Client: What is the target?

Consultant: An MmcQ/YjbR family DNA-binding protein from Weiservirinae, possibly just one domain of it. The site is a face of strands and the loops around them.

Client: The target sequence is: MSSFTANDRVAQTILDQIGVPTLMRLGAHKVTRYLDAVTFNVKLAMPGQSRGRIMLAKVTLTPADTYNVSIGYLQRKTLDWVSLTDAEGVYVDSMVEIFRRHAKLA

My starting nanobody, numbered sequentially, is: QVQLQESGGGLVQAGGSLRLSCAASGITYDPDLLAWYRQTPGKQRERIAIILFRTTIQYVDSVKGRFTISRDDAKNTMYLQMNSLIPEDTAVYYCNLRITLNGKTQDFWGRGTQVTVSS

Predicted starting complex, target first:
Amino acid sequence: MSSFTANDRVAQTILDQIGVPTLMRLGAHKVTRYLDAVTFNVKLAMPGQSRGRIMLAKVTLTPADTYNVSIGYLQRKTLDWVSLTDAEGVYVDSMVEIFRRHAKLA
Amino acid sequence: QVQLQESGGGLVQAGGSLRLSCAASGITYDPDLLAWYRQTPGKQRERIAIILFRTTIQYVDSVKGRFTISRDDAKNTMYLQMNSLIPEDTAVYYCNLRITLNGKTQDFWGRGTQVTVSS
Repeated sequence: MSSFTANDRVAQTILDQIGVPTLMRLGAHKVTRYLDAVTFNVKLAMPGQSRGRIMLAKVTLTPADTYNVSIGYLQRKTLDWVSLTDAEGVYVDSMVEIFRRHAKLA
Repeated sequence: QVQLQESGGGLVQAGGSLRLSCAASGITYDPDLLAWYRQTPGKQRERIAIILFRTTIQYVDSVKGRFTISRDDAKNTMYLQMNSLIPEDTAVYYCNLRITLNGKTQDFWGRGTQVTVSS
């Protein structure tokens, strides 16, 4: 495994862009940092459901300087991915707004 | 071009073990998802083990505690260690990767490897 410090810059930038107040409202925890991405858990509800659940979020900075955002969960019995959000190739303002919109509803 | 090749299948006695391998070539990006599926004749292919976002590992109940999914990034290879095999594990096993490239998500599949568990 290469040096940990090389893996921090993109992940920390993404977290700073989303912002601590937004992350706190989402209940962000279990943050894992990658060379070009960050993952974390959030508590969110599916559309039309009032009960929230712990979901997995991944935000990736692509080589094109755009972001991919995946948020969802795995069904316990089938391991099927149930997607809340699947945005590909979006710019930073759209990436941040995805999380801010969810935080306002939280 | 991403290509996947499974190996390690075969005939094994009940209670035995097998290790399946899925060698990947042509990978230039870290996959979002690595999975093993299995299929018996006349039934739909089922996902049985998954690594999601590098660290989230889950299994269906029927294999939990007996099967272990893992990856070796240096070899671009995913594994399925299968212990305490039972005849109900008889199936064709497929590996699956999901990669996001230039904003597009693509799934890749291996050709499958037969596992036969005799009683």

How does it sit?

Consultant: Its CDR2 and nearby framework cover a largely hydrophobic patch including target L56, L74, L79 and W81, while CDR1 forms a salt bridge to target K58. All structures and binding effects here are predictions from computer models, not measurements. Each design is compared with the template, the best one so far.

Client: What about L to M at position 52, F to Y at position 53 and T to D at position 100?

Consultant: In CDR2, L52 touches target L74 and W81, and F53 touches target T39, L56 and K58, with a backbone hydrogen bond to Y34. T100, in CDR3, has no stable contact. The combination is predicted to boost binding greatly and becomes the template. M52 adds target L56, Y53 keeps the packing without that bond, and D100 pairs with target K58's positive charge. Any of them could contribute.

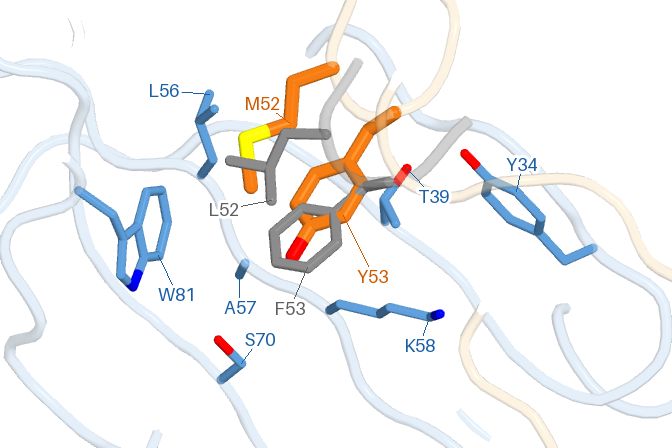
L to M at position 52 and F to Y at position 53 near target L56, K58 and W81, with old side chains gray, new ones orange and target residues blue. Here and below, any dashes link polar atoms that lie close in one sampled model; only those that persist from model to model count as bonds in the text.

Client: And Y to F at position 53 alone?

Consultant: Y53 lies against target T39, L56 and K58. Removing its hydroxyl is predicted to diminish binding sharply. F53 touches the same residues, though binder V60 loses target T78. The hydroxyl seems to matter, but the contacts don't show why.

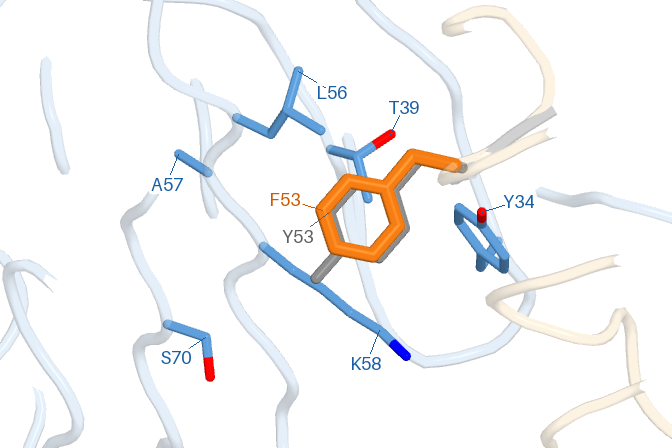
Y to F at position 53, beside target T39, L56 and K58.

Client: Y to F at position 53, Q to M at position 58 and N to G at position 102?

Consultant: Besides Y53's contacts, binder Q58 touches target L74, and N102 touches target P63. Together they are predicted to diminish binding. M58 adds target L79, while G102, lacking a side chain, loses P63. The missing hydroxyl may again contribute.

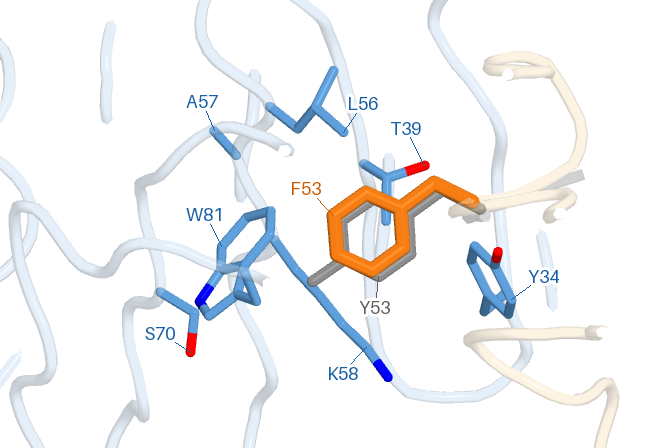
Y to F at position 53, near target T39, L56 and W81.

Client: Y to I at position 53 with R to K at position 54?

Consultant: Y53 covers target T39, L56 and K58, and R54 rests on target T32. This pair is predicted to diminish binding greatly. No reliable pose emerges, so blaming the lost ring is only a guess.

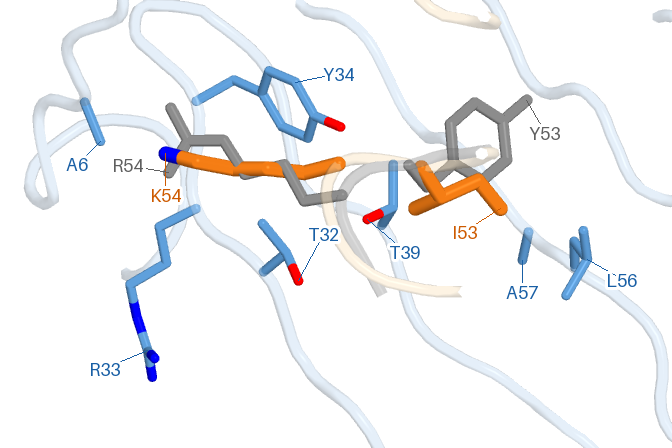
Y to I at position 53 and R to K at position 54, overlaid on the template's pose near target T32, Y34 and L56.

Client: M to R at position 52, Y to F at position 53 and N to I at position 102?

Consultant: M52 meets target L56, L74 and W81, Y53 packs alongside, and N102 touches target P63. The set is predicted to diminish binding severely, with no dependable pose. A charge probably suits that greasy patch poorly, though losing the hydroxyl is already costly alone.

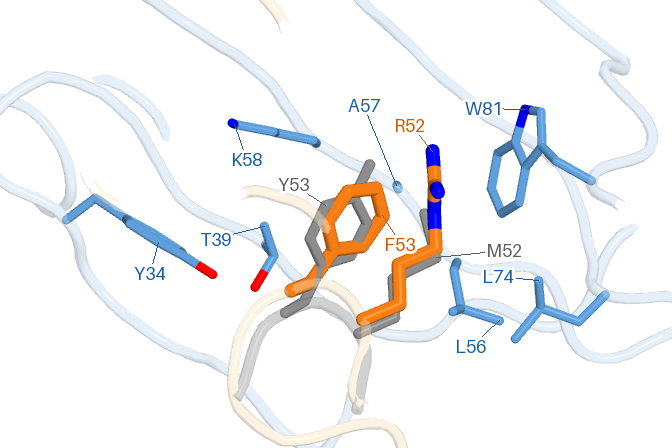
M to R at position 52 and Y to F at position 53, near target L56, L74 and W81.

Client: D to E at position 32 with D to T at position 100?

Consultant: Both aspartates form salt bridges with target K58. These changes are predicted to boost binding, giving a new template. E32 keeps its bridge and also reaches target Y34, T100 hydrogen-bonds to K58, and Y53 gains a backbone bond to target T32. Perhaps one longer acid and a neutral partner suit the lysine better than two acids.

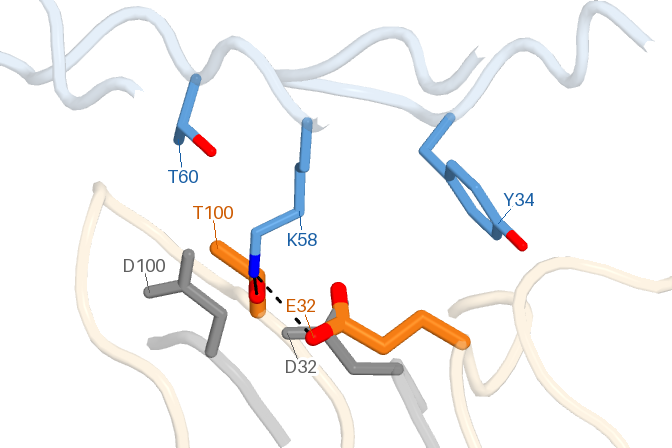
D to E at position 32 and D to T at position 100, around target Y34 and K58.

Client: T to F at position 28 and P to I at position 31?

Consultant: In CDR1, T28 grazes target F4 and P31 packs against it. Replacing both is predicted to diminish binding markedly. F28 finds no lasting partner, I31 only brushes target Y34, and binder Y29 and E32 lose packing. Proline's rigidity may hold this loop in shape.

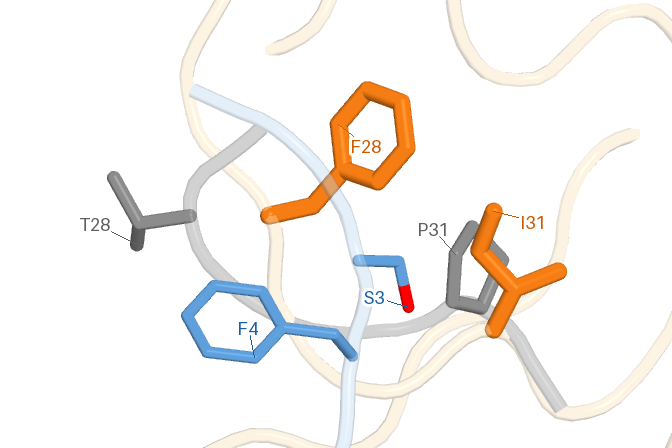
T to F at position 28 and P to I at position 31, near target S3 and F4.

Client: Y to K at position 29 and D to N at position 30?

Consultant: Y29 leans on target L35, and binder D30 on target F4 and Y34. The result is predicted to diminish binding greatly. N30 retains both contacts while K29 has none, which points to the lost ring, although the lost negative charge could matter too.

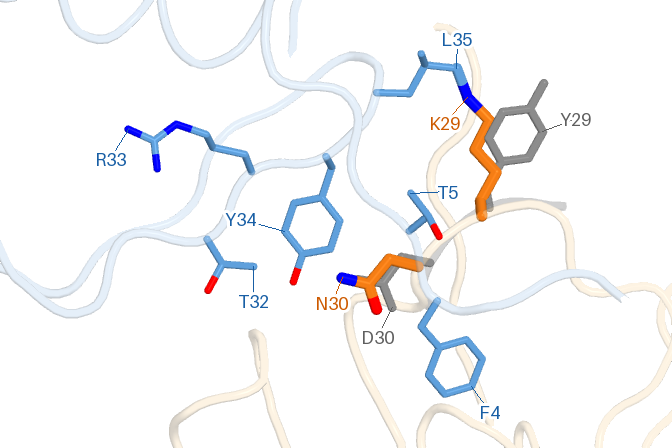
Y to K at position 29 and D to N at position 30, near target F4, Y34 and L35.

Client: I to Q at position 27, P to I at position 31 and L to H at position 101?

Consultant: I27 and P31 both contact target F4, while L101 skims target D36. This design is predicted to diminish binding steeply. Q27 and H101 make no stable contact, I31 just grazes target Y34, and Y29 leaves target L35. Losing nonpolar cover over F4 is a plausible cause.

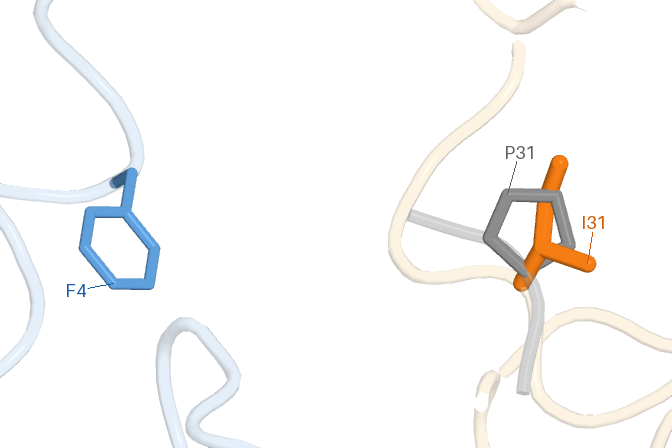
P to I at position 31, beside target F4.

Client: M to L at position 52 by itself?

Consultant: M52 sits against target L56, L74 and W81. Restoring leucine is predicted to boost binding, so this becomes the template. The partners are identical, but the branched, less flexible side chain may fit them more snugly. The first design's gain therefore probably comes from its other changes.

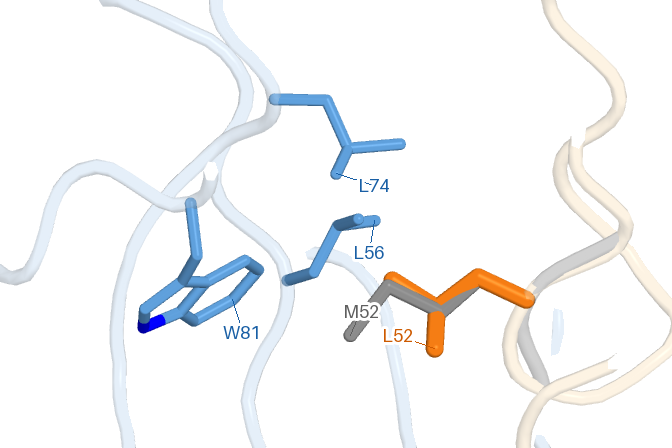
M to L at position 52, among target L56, L74 and W81.

Client: Y to G at position 29, D to E at position 30 and Y to W at position 53?

Consultant: Y29 touches target L35, and D30 target F4 and Y34. Y53 has its usual packing and the backbone bond to target T32. Changing all three is predicted to diminish binding substantially. W53 additionally reaches target A57, S70 and W81, but the pose shifts and CDR1 loses much of its packing. The wider contact apparently cannot compensate.

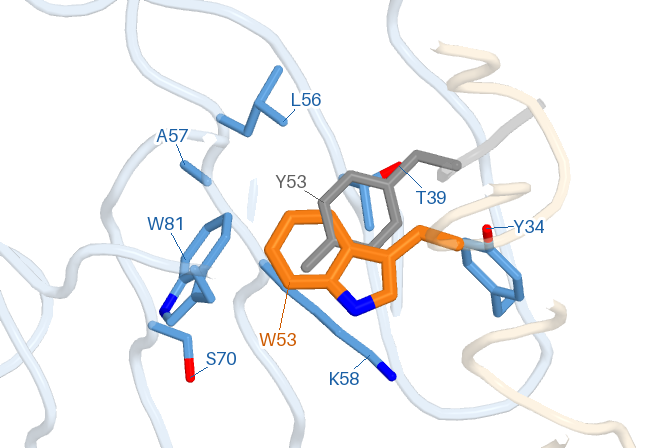
Y to W at position 53, near target L56, A57, S70 and W81.

Client: T to S at position 55 and N to V at position 102?

Consultant: T55 touches target K30. N102 touches target P63 and bonds through its backbone to target D36. The two are predicted to diminish binding. Both replacements keep the packing, but that bond disappears, as does binder G103's backbone bond to target N68. Branched valine may distort the CDR3 loop.

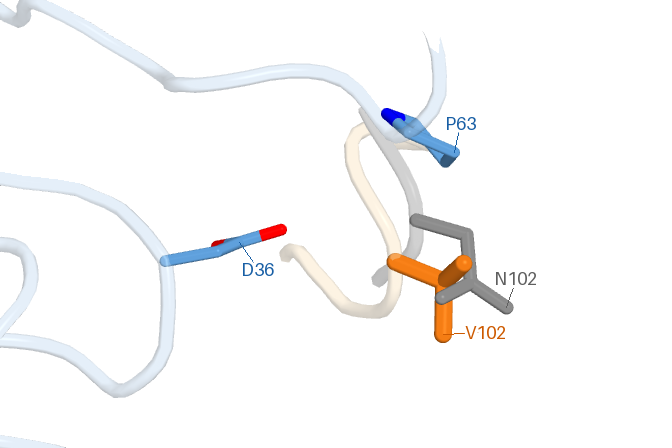
N to V at position 102, near target D36 and P63.

Client: L to V at position 52, R to G at position 54 and N to Y at position 102?

Consultant: L52 contacts target L56, L74 and W81, R54 target T32, and N102 target D36 and P63. In combination they are predicted to diminish binding heavily. V52 looks too short, losing W81 and merely brushing the leucines. G54 trades T32 for a backbone bond to target Y34, and Y102 keeps D36 but loses P63.

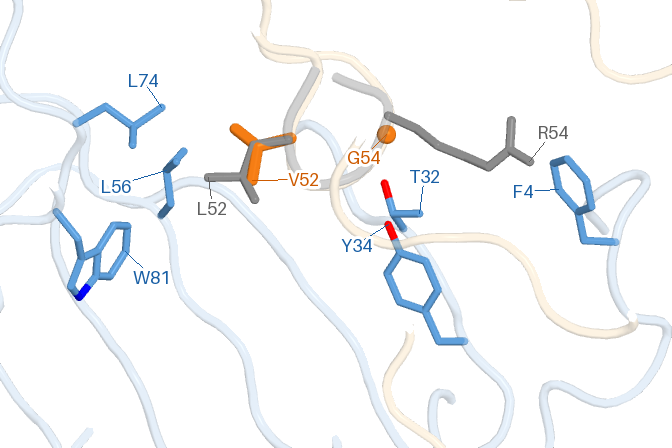
L to V at position 52 and R to G at position 54, near target T32, Y34, L56 and W81.

Client: Just R to Y at position 54?

Consultant: R54 lies against target T32. Tyrosine there is predicted to diminish binding greatly. It scarcely reaches target Y34, while binder D30 and P31 lose target F4, and E32 loses packing on target K58. Arginine may help seat CDR1.

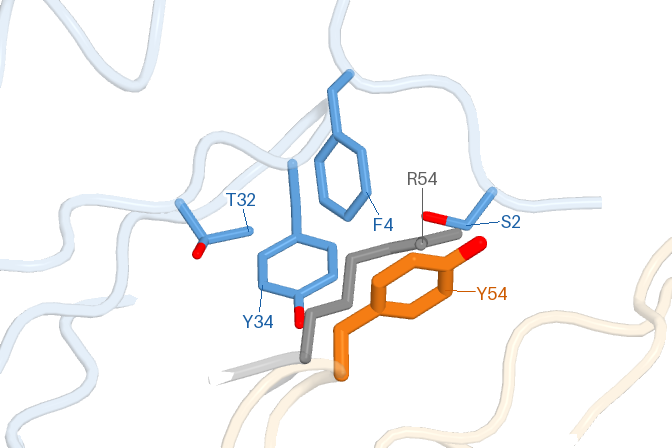
R to Y at position 54, near target F4, T32 and Y34.

Client: D to G at position 30?

Consultant: D30 packs against target F4 and Y34. Removing its side chain is predicted to diminish binding. G30 holds neither contact, and N102 loses target P63. Lost packing and a looser loop could both explain it.

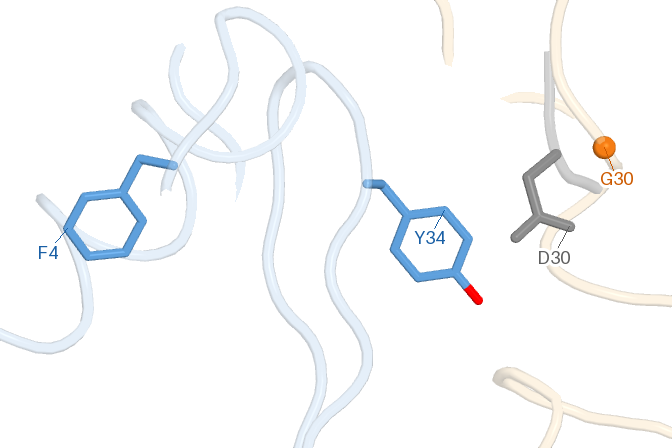
D to G at position 30, beside target F4 and Y34.

Client: L to F at position 52, Y to Q at position 53 and T to E at position 55?

Consultant: L52 and Y53 together cover target T39, L56, K58, L74 and W81, and T55 touches target K30. These changes are predicted to diminish binding strongly. F52 misses W81, Q53 keeps only L56, and E55 makes no lasting contact despite K30's opposite charge. CDR2 seems to lose its close fit.

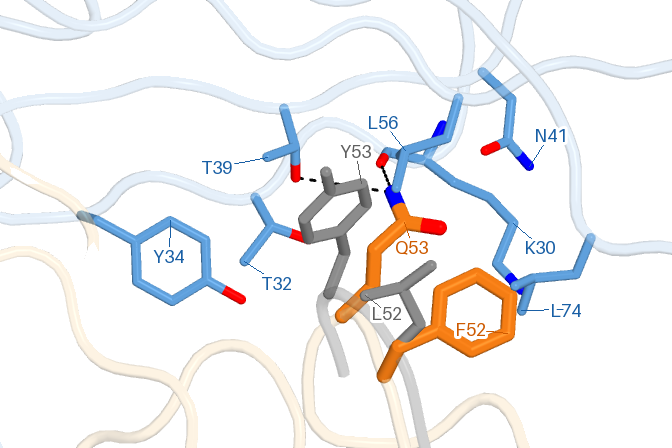
L to F at position 52 and Y to Q at position 53, near target T39, L56 and L74.

Client: Which design is best overall?

Consultant: The one carrying just D to E at position 32 and F to Y at position 53, which is predicted to boost binding greatly over the start. Its sequence is: QVQLQESGGGLVQAGGSLRLSCAASGITYDPELLAWYRQTPGKQRERIAIILYRTTIQYVDSVKGRFTISRDDAKNTMYLQMNSLIPEDTAVYYCNLRITLNGKTQDFWGRGTQVTVSS

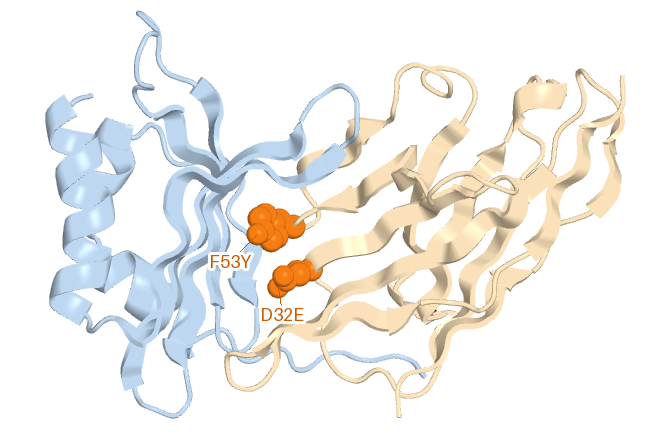
The final complex, with the target pale blue, the binder pale orange and side chains differing from the start as orange spheres.

Client: So what does this target want from a binder?

Consultant: The predictions favor leucine at binder position 52, against target L56, L74 and W81, and tyrosine rather than phenylalanine at 53, over target T39, L56 and K58. For that lysine, they favor E32 paired with neutral T100. They also favor keeping I27, Y29, D30 and P31 around target F4, Y34 and L35, R54 on target T32, and N102 by target D36 and P63, though several are only changed in groups. Framework R47 and V60 hold target L79 but are never varied.

The predictions argue against dropping the hydroxyl at 53, tyrosine at 54 and glycine at 30. More tentatively, they discourage charged, shorter or bulkier residues at 52, and replacing the proline at 31.